The target was a sulfurtransferase from Xanthobacter autotrophicus.

Target sequence: GILDARFFSFYVGLEKRPNIAKAGHIPGATLFPFDANFAANGTYRPKEELARAYTAVGLGPQQTVAAYCNTAHVSAISWFVLHELLGYRDVMLYDGSMLAWSKHGLPV

Starting minibinder: DEDEVEKYAQREYDEDEDDDDDGLSLLREQMLVARGKAYNLAYDKNGIYSVYRGDRKLREVKKDRKLTDKEIISLVRKTAKENQ

Predicted structure:
Amino acid sequence: GILDARFFSFYVGLEKRPNIAKAGHIPGATLFPFDANFAANGTYRPKEELARAYTAVGLGPQQTVAAYCNTAHVSAISWFVLHELLGYRDVMLYDGSMLAWSKHGLPV
Amino acid sequence: DEDEVEKYAQREYDEDEDDDDDGLSLLREQMLVARGKAYNLAYDKNGIYSVYRGDRKLREVKKDRKLTDKEIISLVRKTAKENQ
């Protein structure tokens, strides 16, 4: 699976960073905003709650998951949660994220 | 509970007239989980509430006022029941 760690507004193309060539998301990407990993007080949510939320977006621990954001910084949070907290077997970061994807003219 | 709605990632934006390029059309966005599935709620400057599953819009309703949190939960729960 592909995980988009950005805000909903970026995912649907209502918002775009100036240095990103195309609005929208990588085709087939599942949205899970990086800040959904945190409770209101800024700490990580309990891992049982996170497991339910990731299942609710359609991901599961046996899937290979590549996480991305606009430039790859916040998707490291998603990698940590999936791999280290939730025990996902195979998790990676898409280096370059939307910056590289859109710069090469790939579809959105 | 099958009617439980869990709230995630709520963000609200000012209504200020802002002439930034691509000025945000959204005043609020939020991820919610209902009946084991994730939905995204959006409220825009035109007074329209939308509920999405992924990039698919499932419901759109115009309101003449902002909804309360309870009303948003009810809207998402109704949408989830209709689209299970």
């Amino acid at each position: 699976g592909i995980l988009d760690a950005r805000f909903f507004s970026f995912y649907v193309g209502l918002e775009k960073r100036p240095n990103i060539a195309k609005a929208g998301h990588i085709p087939g990407a599942t949205l899970f905003p990086f800040d959904a990993n945190f409770a209101a007080n800024g700490t990580y949510r309990p891992k049982e709650e996170l497991a339910r939320a990731y299942t609710a977006v359609g991901l599961g621990p046996q899937q290979t998951v590549a996480a991305y954001c606009n430039t790859a910084h916040v998707s490291a949070i998603s990698w940590f949660v999936l791999h280290e907290l939730l025990g996902y077997r195979d998790v990676m970061l898409y280096d370059g994220s939307m910056l590289a994807w859109s710069k090469h003219g790939l579809p959105v | 509970d099958e009617d439980e709605v869990e709230k995630y990632a709520q963000r609200e934006y000012d209504e200020d007239e802002d002439d930034d390029d691509d000025g945000l059309s959204l005043l609020r966005e939020q991820m919610l989980v209902a009946r084991g599935k994730a939905y995204n709620l959006a409220y825009d400057k035109n007074g329209i509430y939308s509920v999405y599953r992924g990039d698919r819009k499932l419901r759109e309703v115009k309101k003449d006022r902002k909804l309360t949190d309870k009303e948003i939960i009810s809207l998402v729960r109704k949408t989830a029941k209709e689209n299970q």

All structures and binding outcomes described here were predicted computationally, and none was measured in an experiment.

Round 1 tried R11D/D22Y. Binder R11, on the first strand, lay against target F7 and formed a salt bridge with target D35, while binder loop residue D22 had no lasting contact. Predicted binding was greatly reduced, and the binder could not be placed reliably. An aspartate would probably repel D35, although the two effects could not be separated. Both substitutions were discarded.

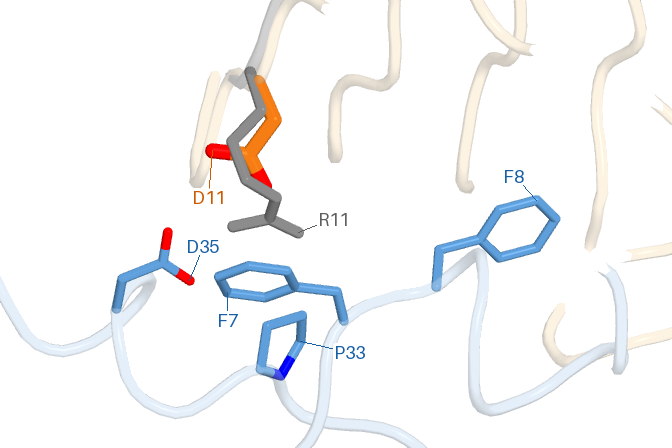
R11D overlaid on the earlier pose, with the old side chain gray, the new one orange and target F7, F8, P33 and D35 blue. Each close-up shows one of several predicted models, with close polar atoms joined by dashes; the text counts only contacts that most of the models share.

Round 2 changed two loop residues with L24V/D55F. Binder L24 grazed target E15, and binder D55 rested against target H25 and hydrogen-bonded to it. Predicted binding was sharply reduced, with no dependable bound structure, so the starting design stayed. Phenylalanine cannot supply aspartate's hydrogen bond, which may have contributed.

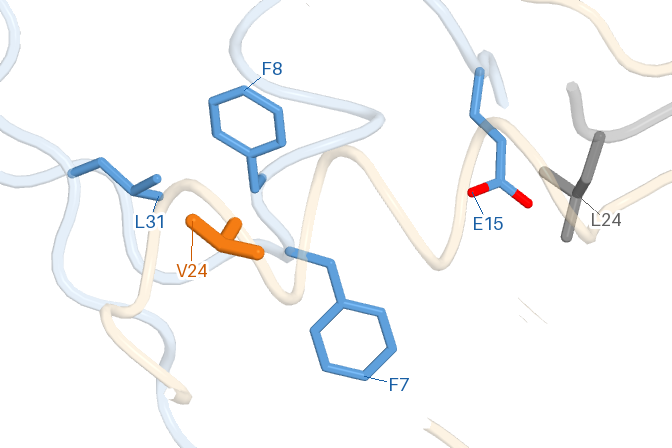
L24V overlaid on the earlier pose, with target F7, F8, E15 and L31.

In round 3, R11E/V33T replaced the binder arginine that met target F7 and D35, along with a second-strand valine that lay against target A56. The pair greatly reduced predicted binding and was dropped. No clear binding mode emerged. Glutamate would put a negative charge near D35, and threonine a hydroxyl into a nonpolar contact, so either could have been costly.

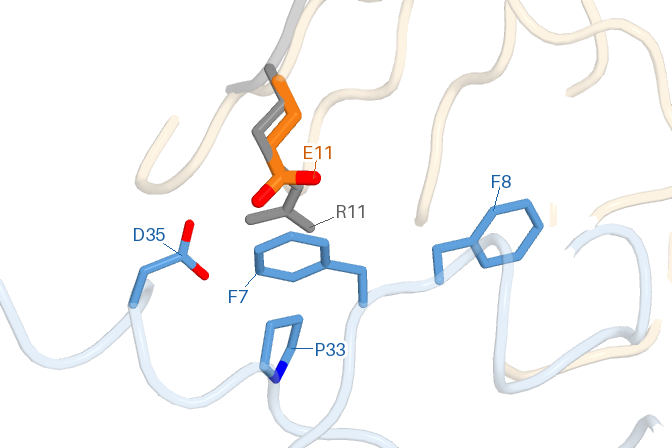
R11E on the earlier pose, beside target F7 and D35.

Round 4 tested R11K/G36L, keeping a positive charge opposite target F7 and D35 and enlarging a binder loop glycine that brushed target A56. Predicted binding was much reduced, the placement became uncertain, and neither change was kept. Lysine lacks arginine's flat guanidinium group, which may suit the F7 ring, and leucine may have strained the loop.

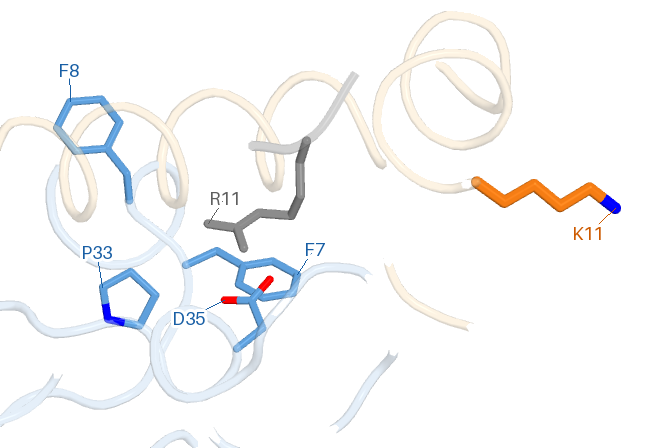
R11K on the earlier pose, near target F7 and D35.

Round 5, R11L/V33F, put hydrophobic side chains at the binder positions facing target F7 and D35 and target A56, respectively. With predicted binding greatly reduced and no reliable complex, the starting design remained the best design so far. Leucine cannot pair with D35, and phenylalanine may have been too bulky beside A56.

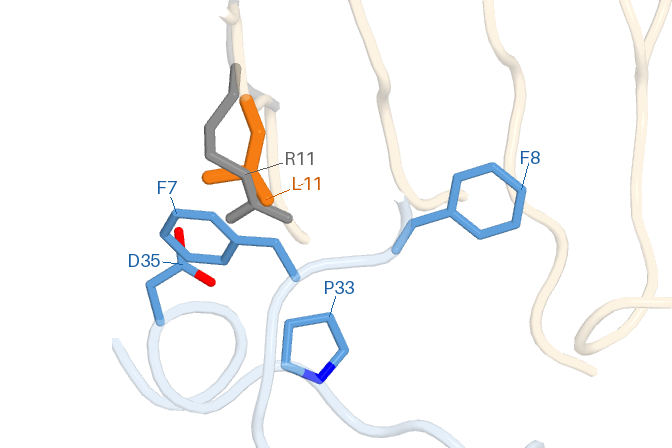
R11L on the earlier pose, with target F7, P33 and D35.

Round 6 introduced L24F/K37R. Binder loop residue L24 had only a glancing contact with target E15, as did third-strand K37 with target A56. Predicted binding was improved, and this became the best design so far. Binder F24 now lay against E15, while R37 stayed marginal and binder R53 lost its hydrogen bond to the A56 backbone. The larger ring plausibly covered surface that leucine scarcely reached, but neither substitution was tested alone.

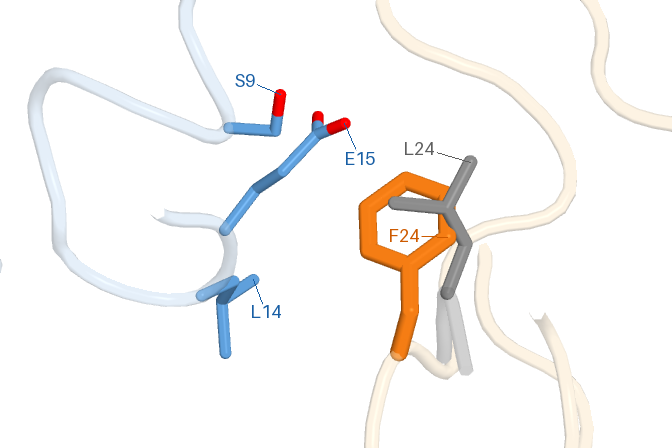
L24F with target S9, L14 and E15.

Round 7 made E6D/V33H. On the binder's first strand, E6 formed a salt bridge with target R52, and on its second, V33 touched target A56. Predicted binding was strongly reduced, and the variant was set aside. Binder D6 held no stable contact, and H33 met target A53 and A56. The binder shifted, parting its Y8 from target E49 and loosening its A38 from target A56 and V57. Aspartate was probably too short to reach R52, and histidine may have wedged the surfaces apart.

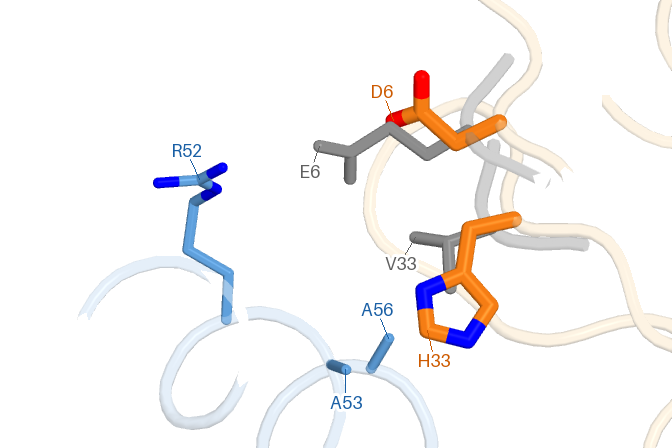
V33H and E6D with target R52, A53 and A56.

Round 8 tried A38F/G54V. Binder A38, on the third strand, shared a backbone hydrogen bond with target A56 and nestled against A56 and V57. Binder loop residue G54 skimmed target Y11. Predicted binding was greatly reduced, with no credible placement, and both changes were rejected. A ring in place of the methyl group could have held the two backbones too far apart to bond.

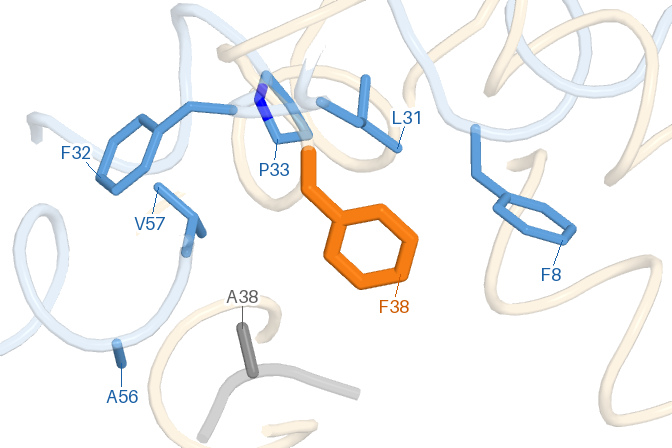
A38F on the earlier pose, with target F32, A56 and V57.

In round 9, Y8H/Y52Q replaced two binder tyrosines. Y8, on the first strand, lay across target R45, E49 and A53, and Y52, on the fourth, met target F8. The result was a large reduction in predicted binding, so both tyrosines stayed. The bound arrangement was unresolved, but the smaller, more polar replacements would likely bury less surface.

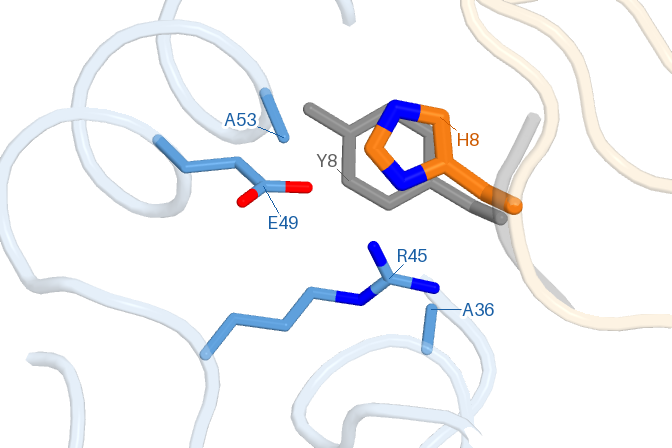
Y8H on the earlier pose, among target A36, R45, E49 and A53.

Round 10, Y52M/G54S, altered the binder tyrosine against target F8 and the loop glycine at the edge of target Y11. Predicted binding was severely reduced, no trustworthy pose was found, and the pair was dropped. As in round 9, losing an aromatic partner for F8 may have mattered, though a second substitution clouded each test.

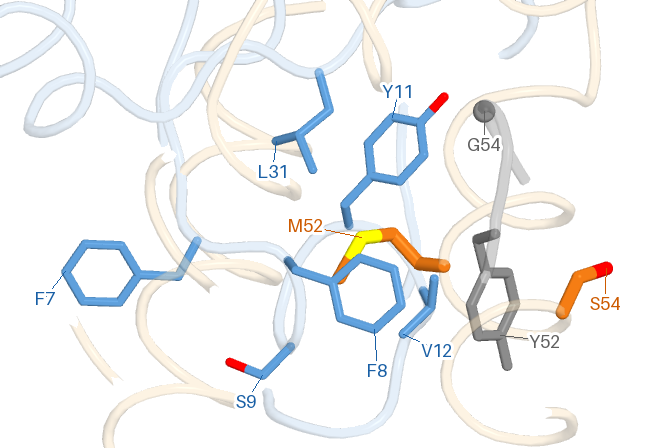
Y52M and G54S on the earlier pose, with target F8, Y11 and L31.

Round 11 applied R11H/V33M to the binder's contacts with target F7, D35 and A56. Predicted binding was reduced, and neither change was carried forward. Binder H11 still lay against F7 and now hydrogen-bonded to D35, while M33 touched target A53 and A56. Binder Y8 gained a hydrogen bond to target E49 and binder F24 reached target L14, but binder A38 lost both its backbone bond and its packing. Together with round 7, this suggested that larger residues at position 33 lift the neighboring strand off the target.

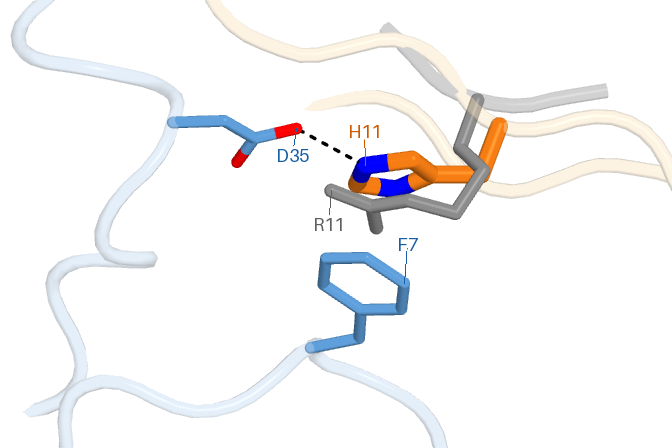
R11H with target F7 and D35.

Round 12 tested E6R/R11Q, at the binder residues that formed salt bridges with target R52 and D35, respectively. It greatly reduced predicted binding and was discarded. The binder had no well-defined position, perhaps because both charge pairs were removed and the new arginine would repel R52.

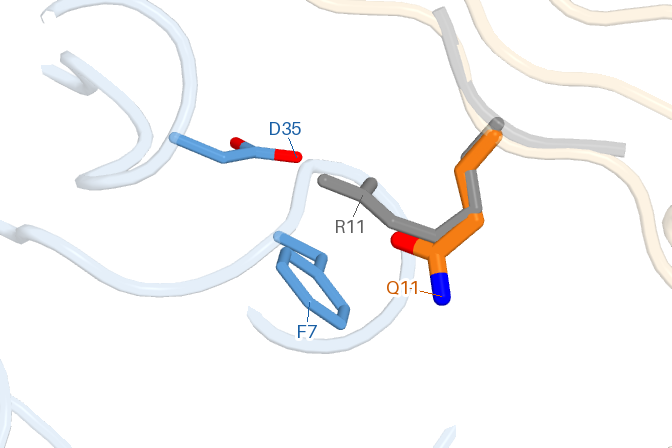
R11Q on the earlier pose, next to target F7 and D35.

In round 13, R11W/F24S changed the binder arginine beside target F7 and D35 and the loop phenylalanine against target E15. Predicted binding was reduced, leaving the round 6 design in place. Binder W11 kept the F7 contact without the salt bridge, and S24 still touched E15, presumably over less area. Among the replacements for R11, only histidine and tryptophan appeared in variants with a defined pose, hinting that F7 favors a broad, flat partner.

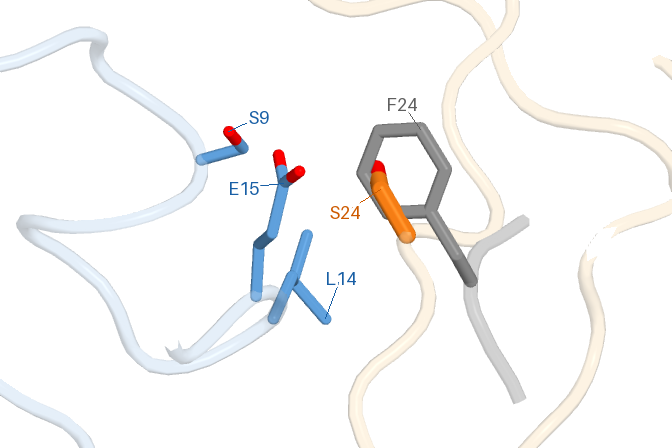
F24S with target S9, L14 and E15.

Round 14, R11K/A38W, altered the binder's contact with target F7 and D35 and its close approach to target A56 and V57. Predicted binding was greatly reduced, with no dependable pose, and the variant was abandoned. Tryptophan probably could not fit where alanine had, and lysine may have added to the loss.

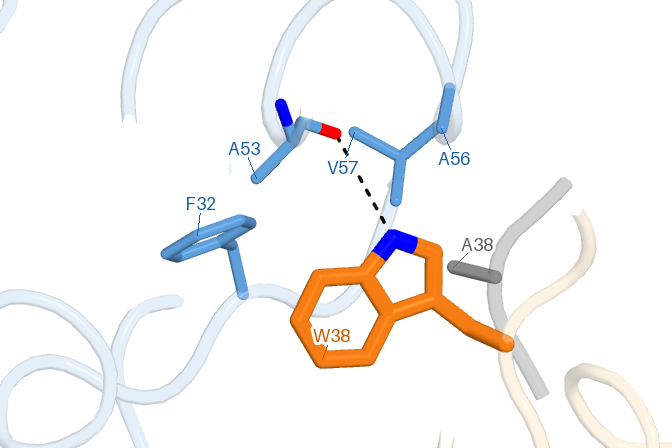
A38W with target F32, A53, A56 and V57.

Round 15 made K7Y/G36I. Binder K7, on the first strand, hydrogen-bonded through its backbone to target R45, and binder G36 lightly touched target A56. Predicted binding was sharply reduced, the placement was unclear, and neither change was retained. A backbone bond need not depend on the side chain, so these contacts explained little. As in round 4, the loop may have needed glycine's flexibility.

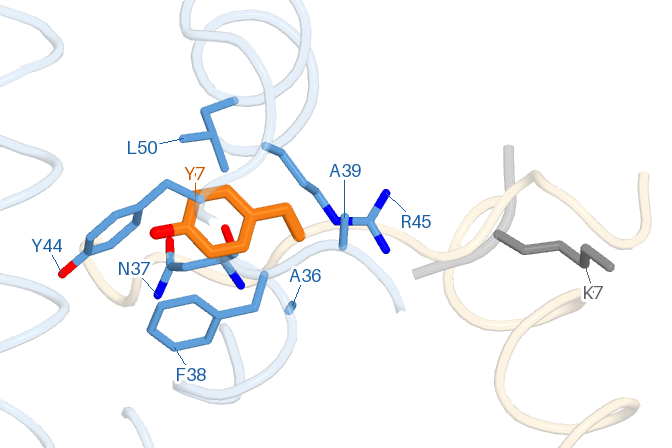
K7Y on the earlier pose, with target A36, Y44 and R45.

Round 16 tried L26M/A38P. Binder loop residue L26 sat against target S9 and L14, and binder A38 met target A56 and V57 and bonded to the A56 backbone. A large reduction in predicted binding followed, without a reliable complex, and the pair was dropped. Proline lacks an amide hydrogen and distorts strands, so it may have disrupted that backbone pairing.

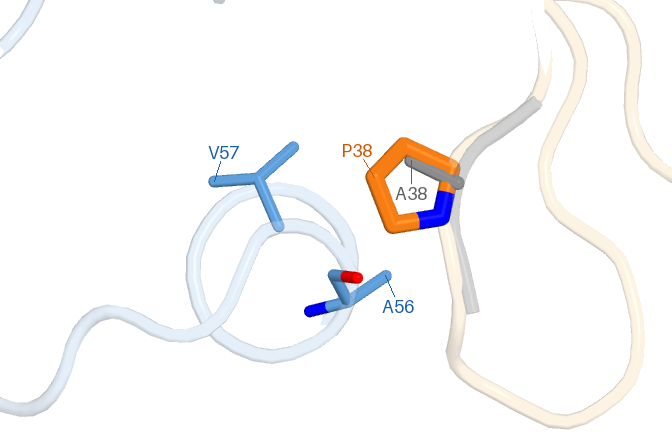
A38P on the earlier pose, beside target A56 and V57.

Round 17 changed two binder loop positions with E4T/G54Q. E4 had no persistent contact, and G54 only brushed target Y11. Predicted binding was improved, making this the best design so far. Binder Q54 lay against target Y11, T30 and L31 and hydrogen-bonded to Y11 and the L31 backbone, while T4 remained unengaged. Binder F24 gained contact with target L14, and binder A42 lost contact with target F8. Glutamine was the likelier contributor, being long enough to fill the gap and bring its amide to polar partners.

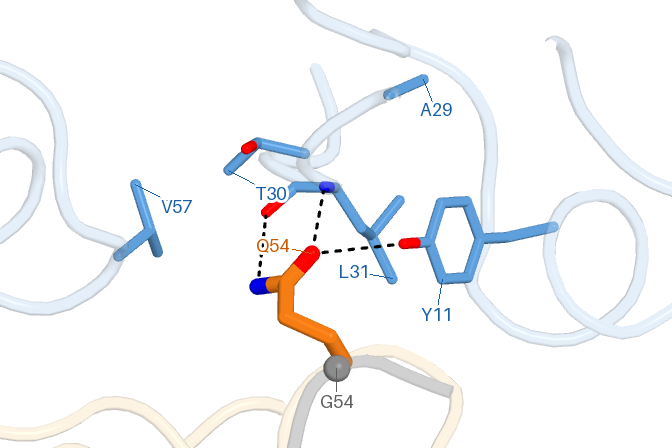
G54Q with target Y11, T30 and L31.

In round 18, R35N/Q54G replaced a binder loop arginine with no stable target contact and removed the side chain touching target Y11, T30 and L31. Predicted binding was reduced, so the round 17 design stood. Binder G54 merely grazed target F8 and Y11, binder A42 regained F8, and binder F24 lost target S9. Binder E6 also no longer sat near the like-charged target E49. Since T4 was still present, the decline supported a role for Q54, although R35N could have contributed.

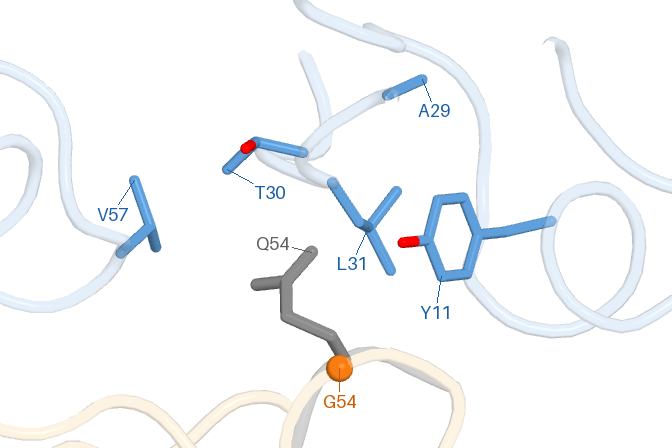
Q54G with target Y11, T30 and L31.

Round 19 tested D69E/K78R, two charge-preserving substitutions in the binder's second helix, where neither residue consistently touched the target. Predicted binding was greatly reduced, no reliable pose emerged, and both were discarded. The contacts did not explain this result, which was also reason for caution in interpreting the other large losses.

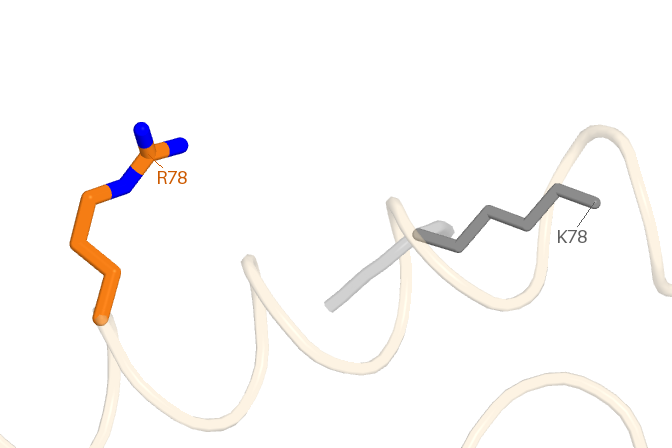
K78R on the earlier pose, with no target residue near enough to draw.

The best design overall came from round 17 and carried E4T/L24F/K37R/G54Q. Its predicted binding was greatly improved over the start, and its interface was modelled with confidence.

Final sequence: DEDTVEKYAQREYDEDEDDDDDGFSLLREQMLVARGRAYNLAYDKNGIYSVYRQDRKLREVKKDRKLTDKEIISLVRKTAKENQ

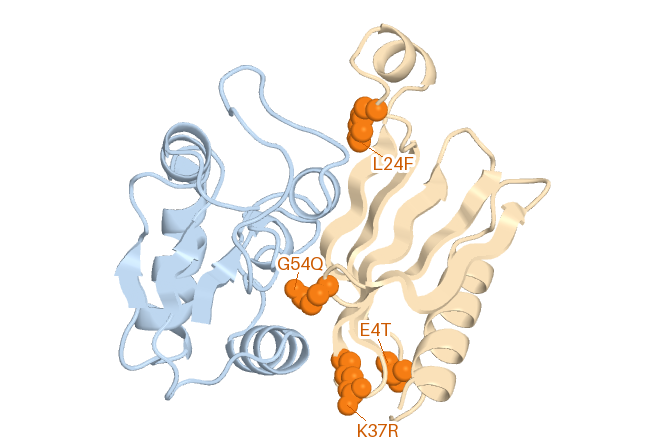
The whole final complex, with the target pale blue, the binder pale orange and the side chains that differ from the start as orange spheres.

For this target, the predictions favored a binder whose strands sat close to the surface and whose loops reached out to add contacts. Beside target A56 and V57, that meant small side chains: alanine at binder position 38, with its backbone hydrogen bond, and valine at 33. Tyrosines were favored at binder position 8, against target A36, R45, E49 and A53, and at 52, against target F8. Binder E29 and N40 also met F8, and binder M31 met target F32, but these three were never varied. Glutamate suited binder position 6, opposite target R52. Arginine remained the preferred residue at binder position 11, where it lay against target F7, although the final model lacked its salt bridge to target D35.

In the binder's loops, the predictions favored phenylalanine at 24 over target S9, L14 and E15, glutamine at 54 for hydrogen bonds to target Y11 and L31, and aspartate at 55 beside target H25. They disfavored variants with bulk at binder positions 33, 36 or 38, proline at 38, a shortened or reversed charge at 6, an acid at 11, or loss of the interface tyrosines. Because every round changed two residues, each of these preferences remained an inference.